The target is a DUF5666 domain-containing protein from Pseudoalteromonas, and the sequence used here may be a single domain of it. Its site consists of a strand at the C-terminal end, the loop leading into it, and an adjoining surface formed by other strands and a short helical stretch.

Target sequence: MAIPGLIRNFESDTPLPANRFVAADIGDFMATNATGIQSPILGVTEQGTDKKLRVDVVMTQLAPIELGGDFAGGEYAVSDSEGRAIPLDPAAHTEDTEIHVAGKVLEKGDAGTIVDIHIAPFVIIK

The starting design, a 65-residue minibinder: SRIDITVTIGDTTITSTTSYAAGLALALRPPGTTVRIRIREDDPEVADEVIREALRQADEIRALL

In silico complex, binder last:
Amino acid sequence: MAIPGLIRNFESDTPLPANRFVAADIGDFMATNATGIQSPILGVTEQGTDKKLRVDVVMTQLAPIELGGDFAGGEYAVSDSEGRAIPLDPAAHTEDTEIHVAGKVLEKGDAGTIVDIHIAPFVIIK
Amino acid sequence: SRIDITVTIGDTTITSTTSYAAGLALALRPPGTTVRIRIREDDPEVADEVIREALRQADEIRALL
Repeated sequence: MAIPGLIRNFESDTPLPANRFVAADIGDFMATNATGIQSPILGVTEQGTDKKLRVDVVMTQLAPIELGGDFAGGEYAVSDSEGRAIPLDPAAHTEDTEIHVAGKVLEKGDAGTIVDIHIAPFVIIK
Repeated sequence: SRIDITVTIGDTTITSTTSYAAGLALALRPPGTTVRIRIREDDPEVADEVIREALRQADEIRALL
């Protein structure tokens, strides 16, 4: 059983699905979809937005994340265009790209499944 | 080509010619501290290897803690 870290309630201008990376949006406690490797990672949605477009975001420690690619376990993750975790592959990124790493996926998983990520954002600049 | 690595931990910047500085920063950063790792290397295969080595070293250091 994972023990979640800090969870904060945010608002979004659009519906956000569960178990996806989100970035901070303009405004007080606003969140939006993470859209790729250059999206600064705020955290991971827990249950997605409710009918009033409120969303709980897990910001620290462990969170269940939907995979957008296959993971071997123990690999670092970045966001795809829909806020799903894909493995960090330094060779897939061009020079002068800010790579916003979300954290480390702790277990093996196939694309489309949900596994735990240890949320630990940092930036690599090639 | 020359490998230069700049590691920023909050307001502090460290320069190095080895990936170990980056690995150490990632493993030992205080909670909530932003870490940025810039790699200046013209050969993309070498740059990619430096990144992979830094991440591997961070994992090794964490295992000792």

All structures and binding effects described here were predicted by a model, and none was measured in an experiment.

In the starting complex, binder residues V35, I37 and I39, in and just before the third strand, made backbone hydrogen bonds with target V123 and I125. The binder's second helix lay alongside, placing I51 against target P90, I124 and K126, and L55 against target Y76 and F122. Salt bridges joined binder R36, D48 and D59 to target E98, K126 and K104, respectively. Each variant was made by editing the best binder so far, called the reference, and was compared with it.

T34V, in the loop before the third strand, left the score essentially unchanged and was not kept. The threonine had no consistent contact with the target, and the similarly sized valine only grazed target P121, F122 and V123.

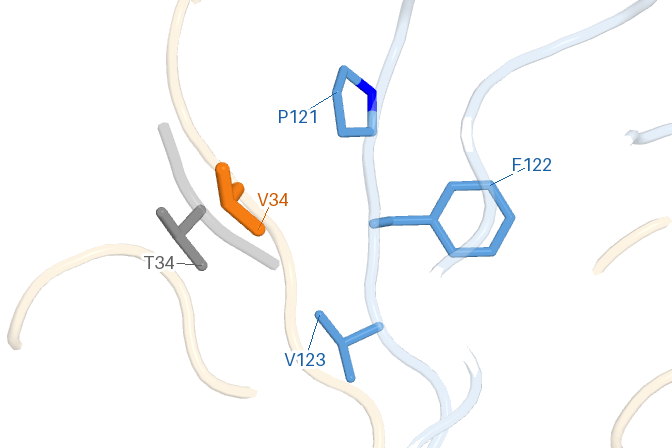
T34V beside target P121, F122 and V123, with the old side chain in gray, the new one in orange and target residues in blue. Here and below, any dashes link polar atoms that lie close in one sampled model; the discussion ignores those that don't recur across predictions.

S19L, in the first helix, was computed to be strongly unfavorable. Neither serine nor leucine made lasting contact with the target, so the interface does not explain the loss. The larger side chain may have disturbed the binder's own fold.

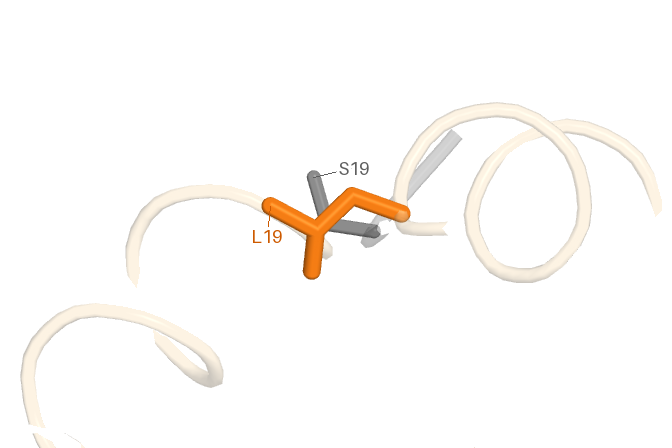
S19L, with no target residue near enough to be drawn.

The D59E variant, altered in the second helix, was inferior by the score. Glutamate kept both the hydrogen bond to target Y76 and the salt bridge to target K104, and also rested against that lysine. Since aspartate already reached both partners, the extra methylene may have added only flexibility or strain.

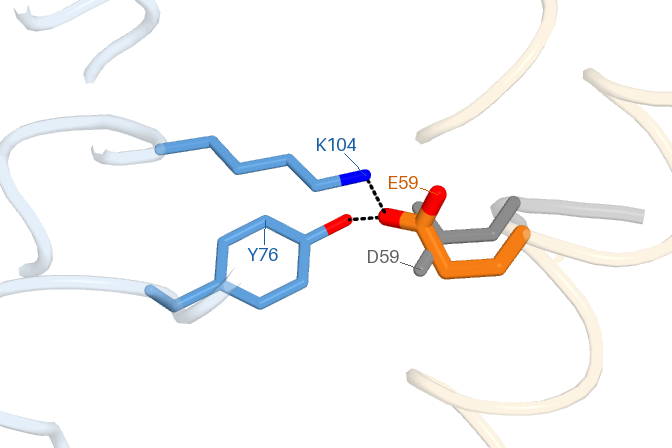
D59E with target Y76 and K104.

With R29L, in a loop, the design was expected to be a weaker binder. Arginine had hydrogen-bonded to the backbone of target A120 and P121, whereas leucine found no stable partner. A hydrocarbon side chain cannot donate hydrogen bonds to backbone carbonyls, which probably accounts for the loss.

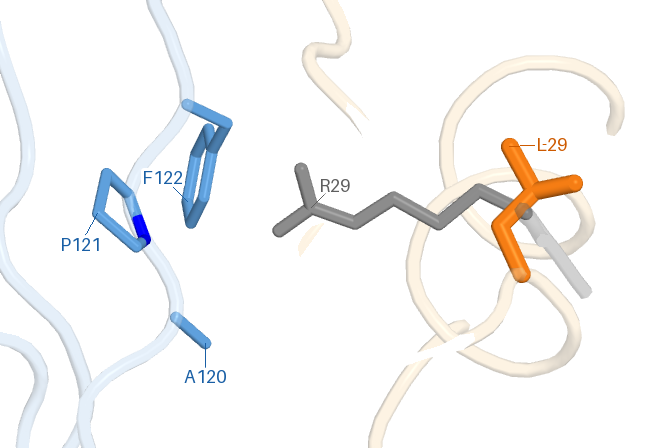
R29L with target A120, P121 and F122.

R38W, in the third strand, was far inferior by the score. Both side chains lay against target I125, so the contacts offer no clear cause. Perhaps the flexible stem of arginine could cover the isoleucine while leaving its charge in solvent, an arrangement that a rigid indole could not copy.

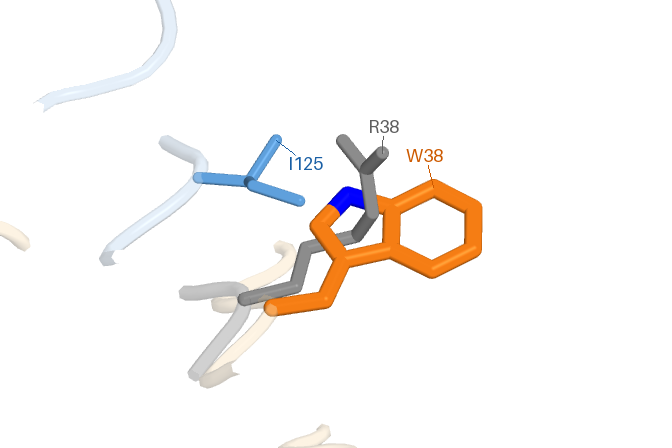
R38W with target I125.

One position earlier, I37L was computed to be unfavorable. The backbone hydrogen bonds to target V123 and I125 survived, and leucine added a contact with target I124. Beta-branched residues such as isoleucine favor an extended backbone, and losing that preference may have cost more than the contact returned.

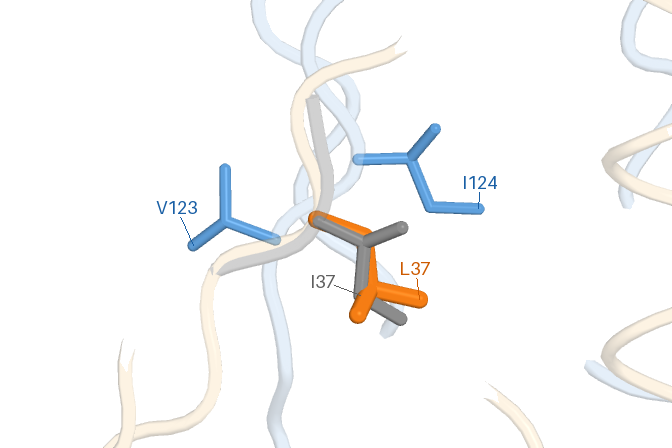
I37L with target V123 and I124.

D59I gave a variant expected to bind more weakly than the reference. Isoleucine leaned on target Y76 but gave up the hydrogen bond to it and the salt bridge to target K104. Binder R62 also lost its hydrogen bond to that tyrosine. Taken with D59E, this suggests that the position needs both the charge and the short reach of aspartate.

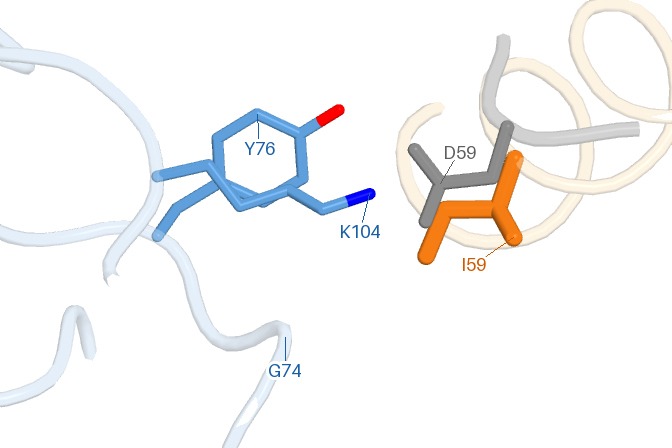
D59I with target G74, Y76 and K104.

Combining R38W with L55V in the second helix was computed to be highly unfavorable. In the reference, these positions covered target I125 and the aromatic pair Y76 and F122, but the variant could not be placed reliably on the target. Valine may be too short to span the two rings, although R38W was already very damaging alone and the share due to L55V is unknown.

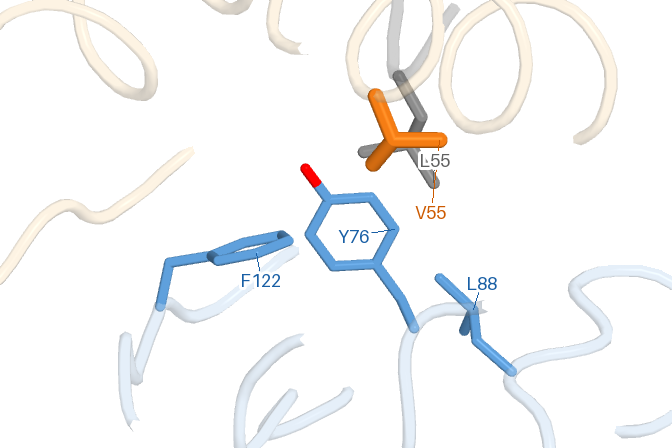
L55V with target Y76, L88 and F122.

I51W, also in the second helix, was expected to make a much weaker binder. Isoleucine had nestled among target P90, I124 and K126, and with tryptophan the model found no trustworthy binding arrangement. The likely reason is that this space could not hold so large a ring.

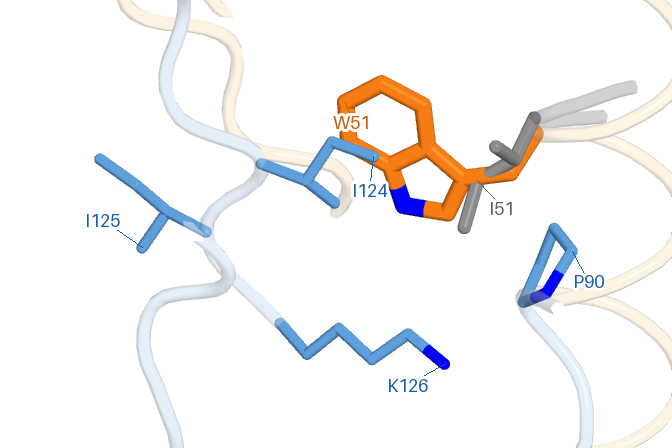
I51W with target P90, I124, I125 and K126.

I3L, in the loop at the binder's N-terminus, was superior by the score and became the reference. Neither residue engaged the target in a sustained way, leaving the gain unexplained by contacts. An effect on the binder's internal packing is one possibility.

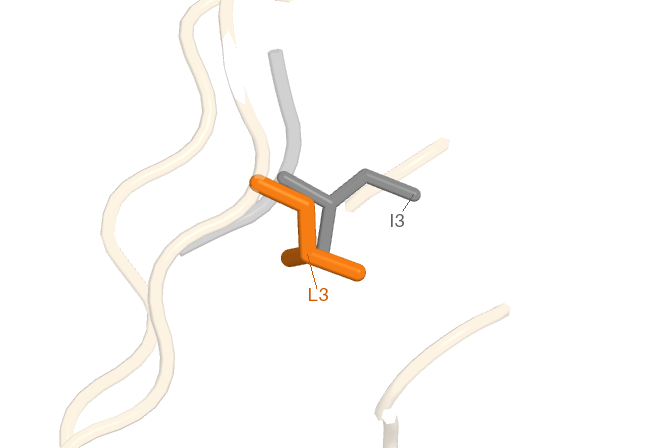
I3L, with no target residue within drawing range.

On that background, D4T in the first strand together with T34V was computed to be favorable, and both edits were carried forward. Binder position 4 had no persistent target contact before or after, and V34 again only brushed target P121, F122 and V123. Threonine generally suits a strand better than aspartate, and T34V alone had been neutral. However, D4T was never tried separately, so the gain can be assigned only to the pair.

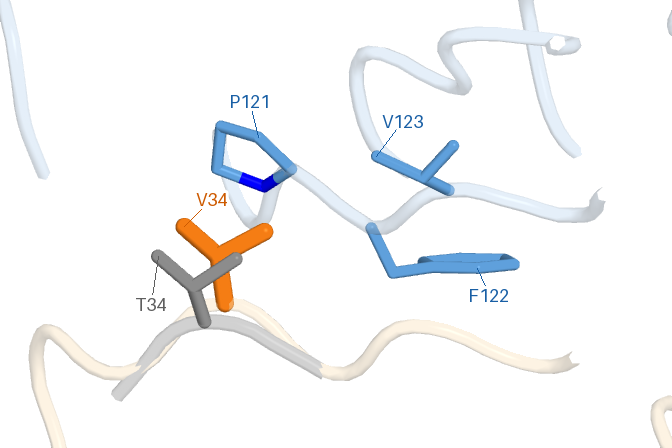
T34V with target P121, F122 and V123.

The variant carrying R29V and I39Y was far inferior to this reference by the score. Binder R29 had hydrogen-bonded to the backbone of target A120 and P121 while lying against A120 and F122, and binder I39 had paired through its backbone with target I125. No dependable complex emerged for the variant. Valine presumably forfeited the loop hydrogen bonds as leucine had, and tyrosine may have crowded the third strand, but their effects cannot be separated.

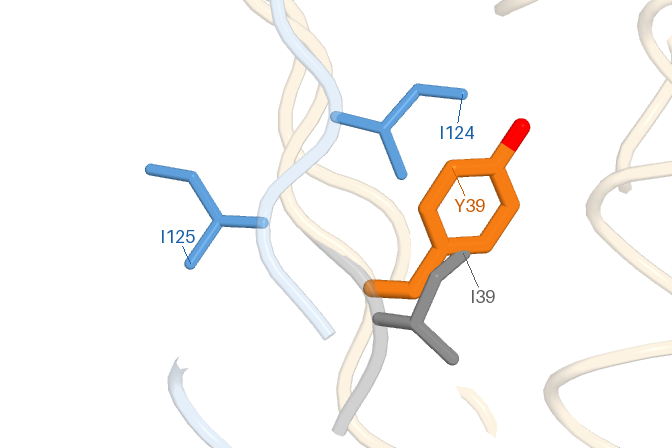
I39Y with target I124 and I125.

V35L, just ahead of the third strand, was computed to be about neutral, and the reference stayed. Leucine retained the backbone hydrogen bond with target V123 and reached target F122, while binder R29 lost its packing against target A120 and F122. The gain and the losses may have cancelled.

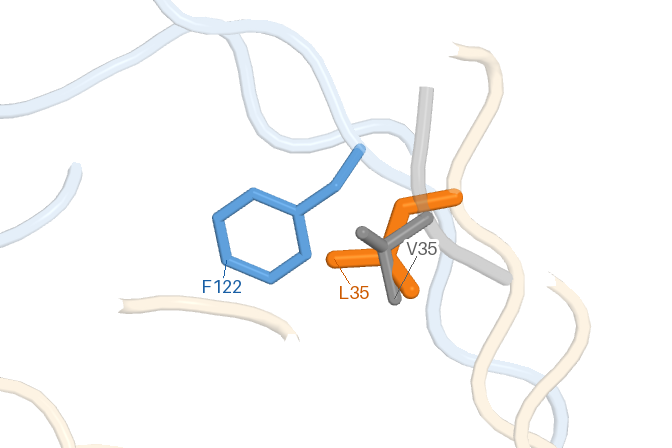
V35L with target F122.

At the same position, V35P was expected to give a stronger binder and was adopted into the reference. The backbone hydrogen bond with target V123 remained, which proline can manage through its carbonyl despite lacking an amide hydrogen. Its ring met target F122, and binder V34 now settled against target P121 and F122. Binder R29 lost its contact with F122 but kept the one with A120. Because leucine had also reached F122 without benefit, the advantage plausibly came from proline holding the loop in a shape that fitted the target.

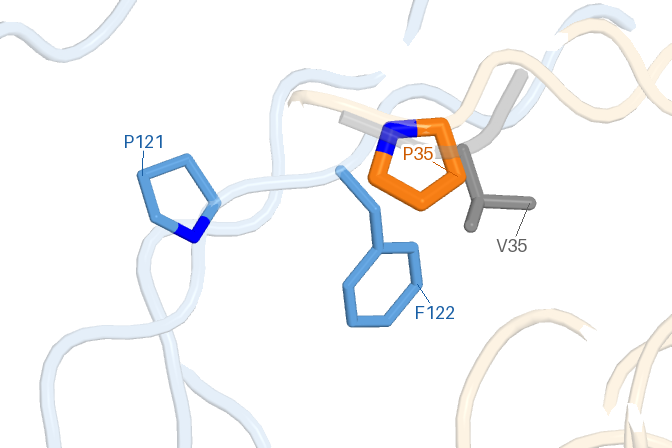
V35P with target P121 and F122.

I39D, in the third strand, was computed to be severely unfavorable. Isoleucine had made a backbone hydrogen bond with target I125, and with aspartate the binder's placement became uncertain. Although that bond does not involve the side chain, aspartate is a poor strand former, and its charge may also have been repelled by nearby target E95 and D96.

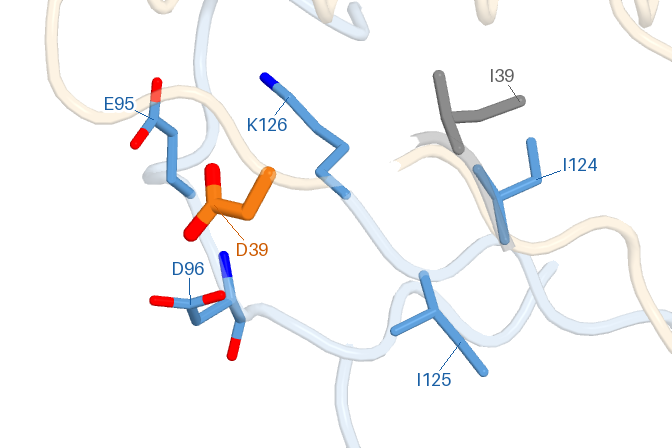
I39D, laid onto the earlier design's pose, with target E95, D96, I124, I125 and K126.

R52W, in the second helix, was roughly level with the reference by the score and was not retained. It exchanged a salt bridge with target D89 for nonpolar contact with target L88 and P90. The two ways of engaging this patch were apparently of similar value.

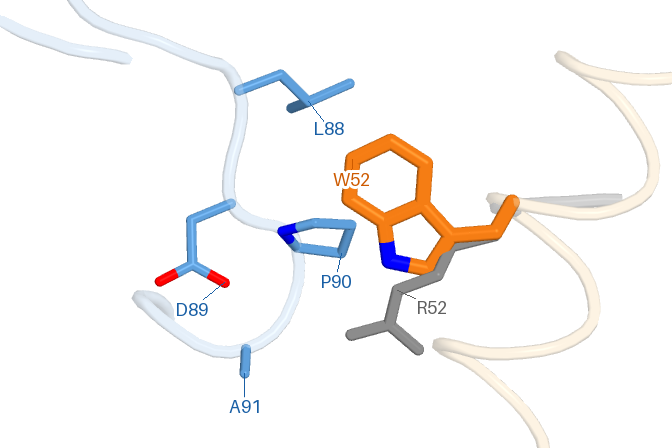
R52W with target L88, D89, P90 and A91.

The best design of the series therefore carried I3L, D4T, T34V and V35P. It was far superior to the start by the score, and its interface was predicted with confidence.

Its sequence: SRLTITVTIGDTTITSTTSYAAGLALALRPPGTVPRIRIREDDPEVADEVIREALRQADEIRALL

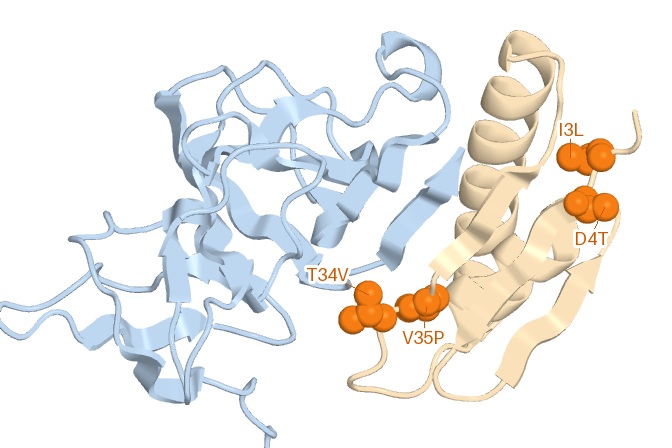
The whole final complex, with the target in pale blue, the binder in pale orange and the side chains that differ from the start as orange spheres.

For this target, the predictions favor a binder that pairs its backbone with target V123 and I125 through positions 35, 37 and 39. Isoleucine was preferred at 37 and 39, while binder R36 and R38 covered target I125 and R36 also paired with target E98. In the preceding loop, the favored combination was V34 and P35 against target P121 and F122, with R29 donating hydrogen bonds to the backbone of target A120 and P121.

On the binder's second helix, the predictions favor medium-sized aliphatic side chains, with I51 against target P90 and I124 and L55 across target Y76 and F122. These were flanked by binder D48 and D59, facing target K126 and K104, while position 52 accepted either arginine or tryptophan. Away from the interface, the favored binder had L3, T4 and S19. The changes to avoid are bulky aromatics at 38 and 51 and possibly 39, an acid at 39, leucine at 19 or 37, an aliphatic replacement for R29, and a longer or nonpolar side chain at 59.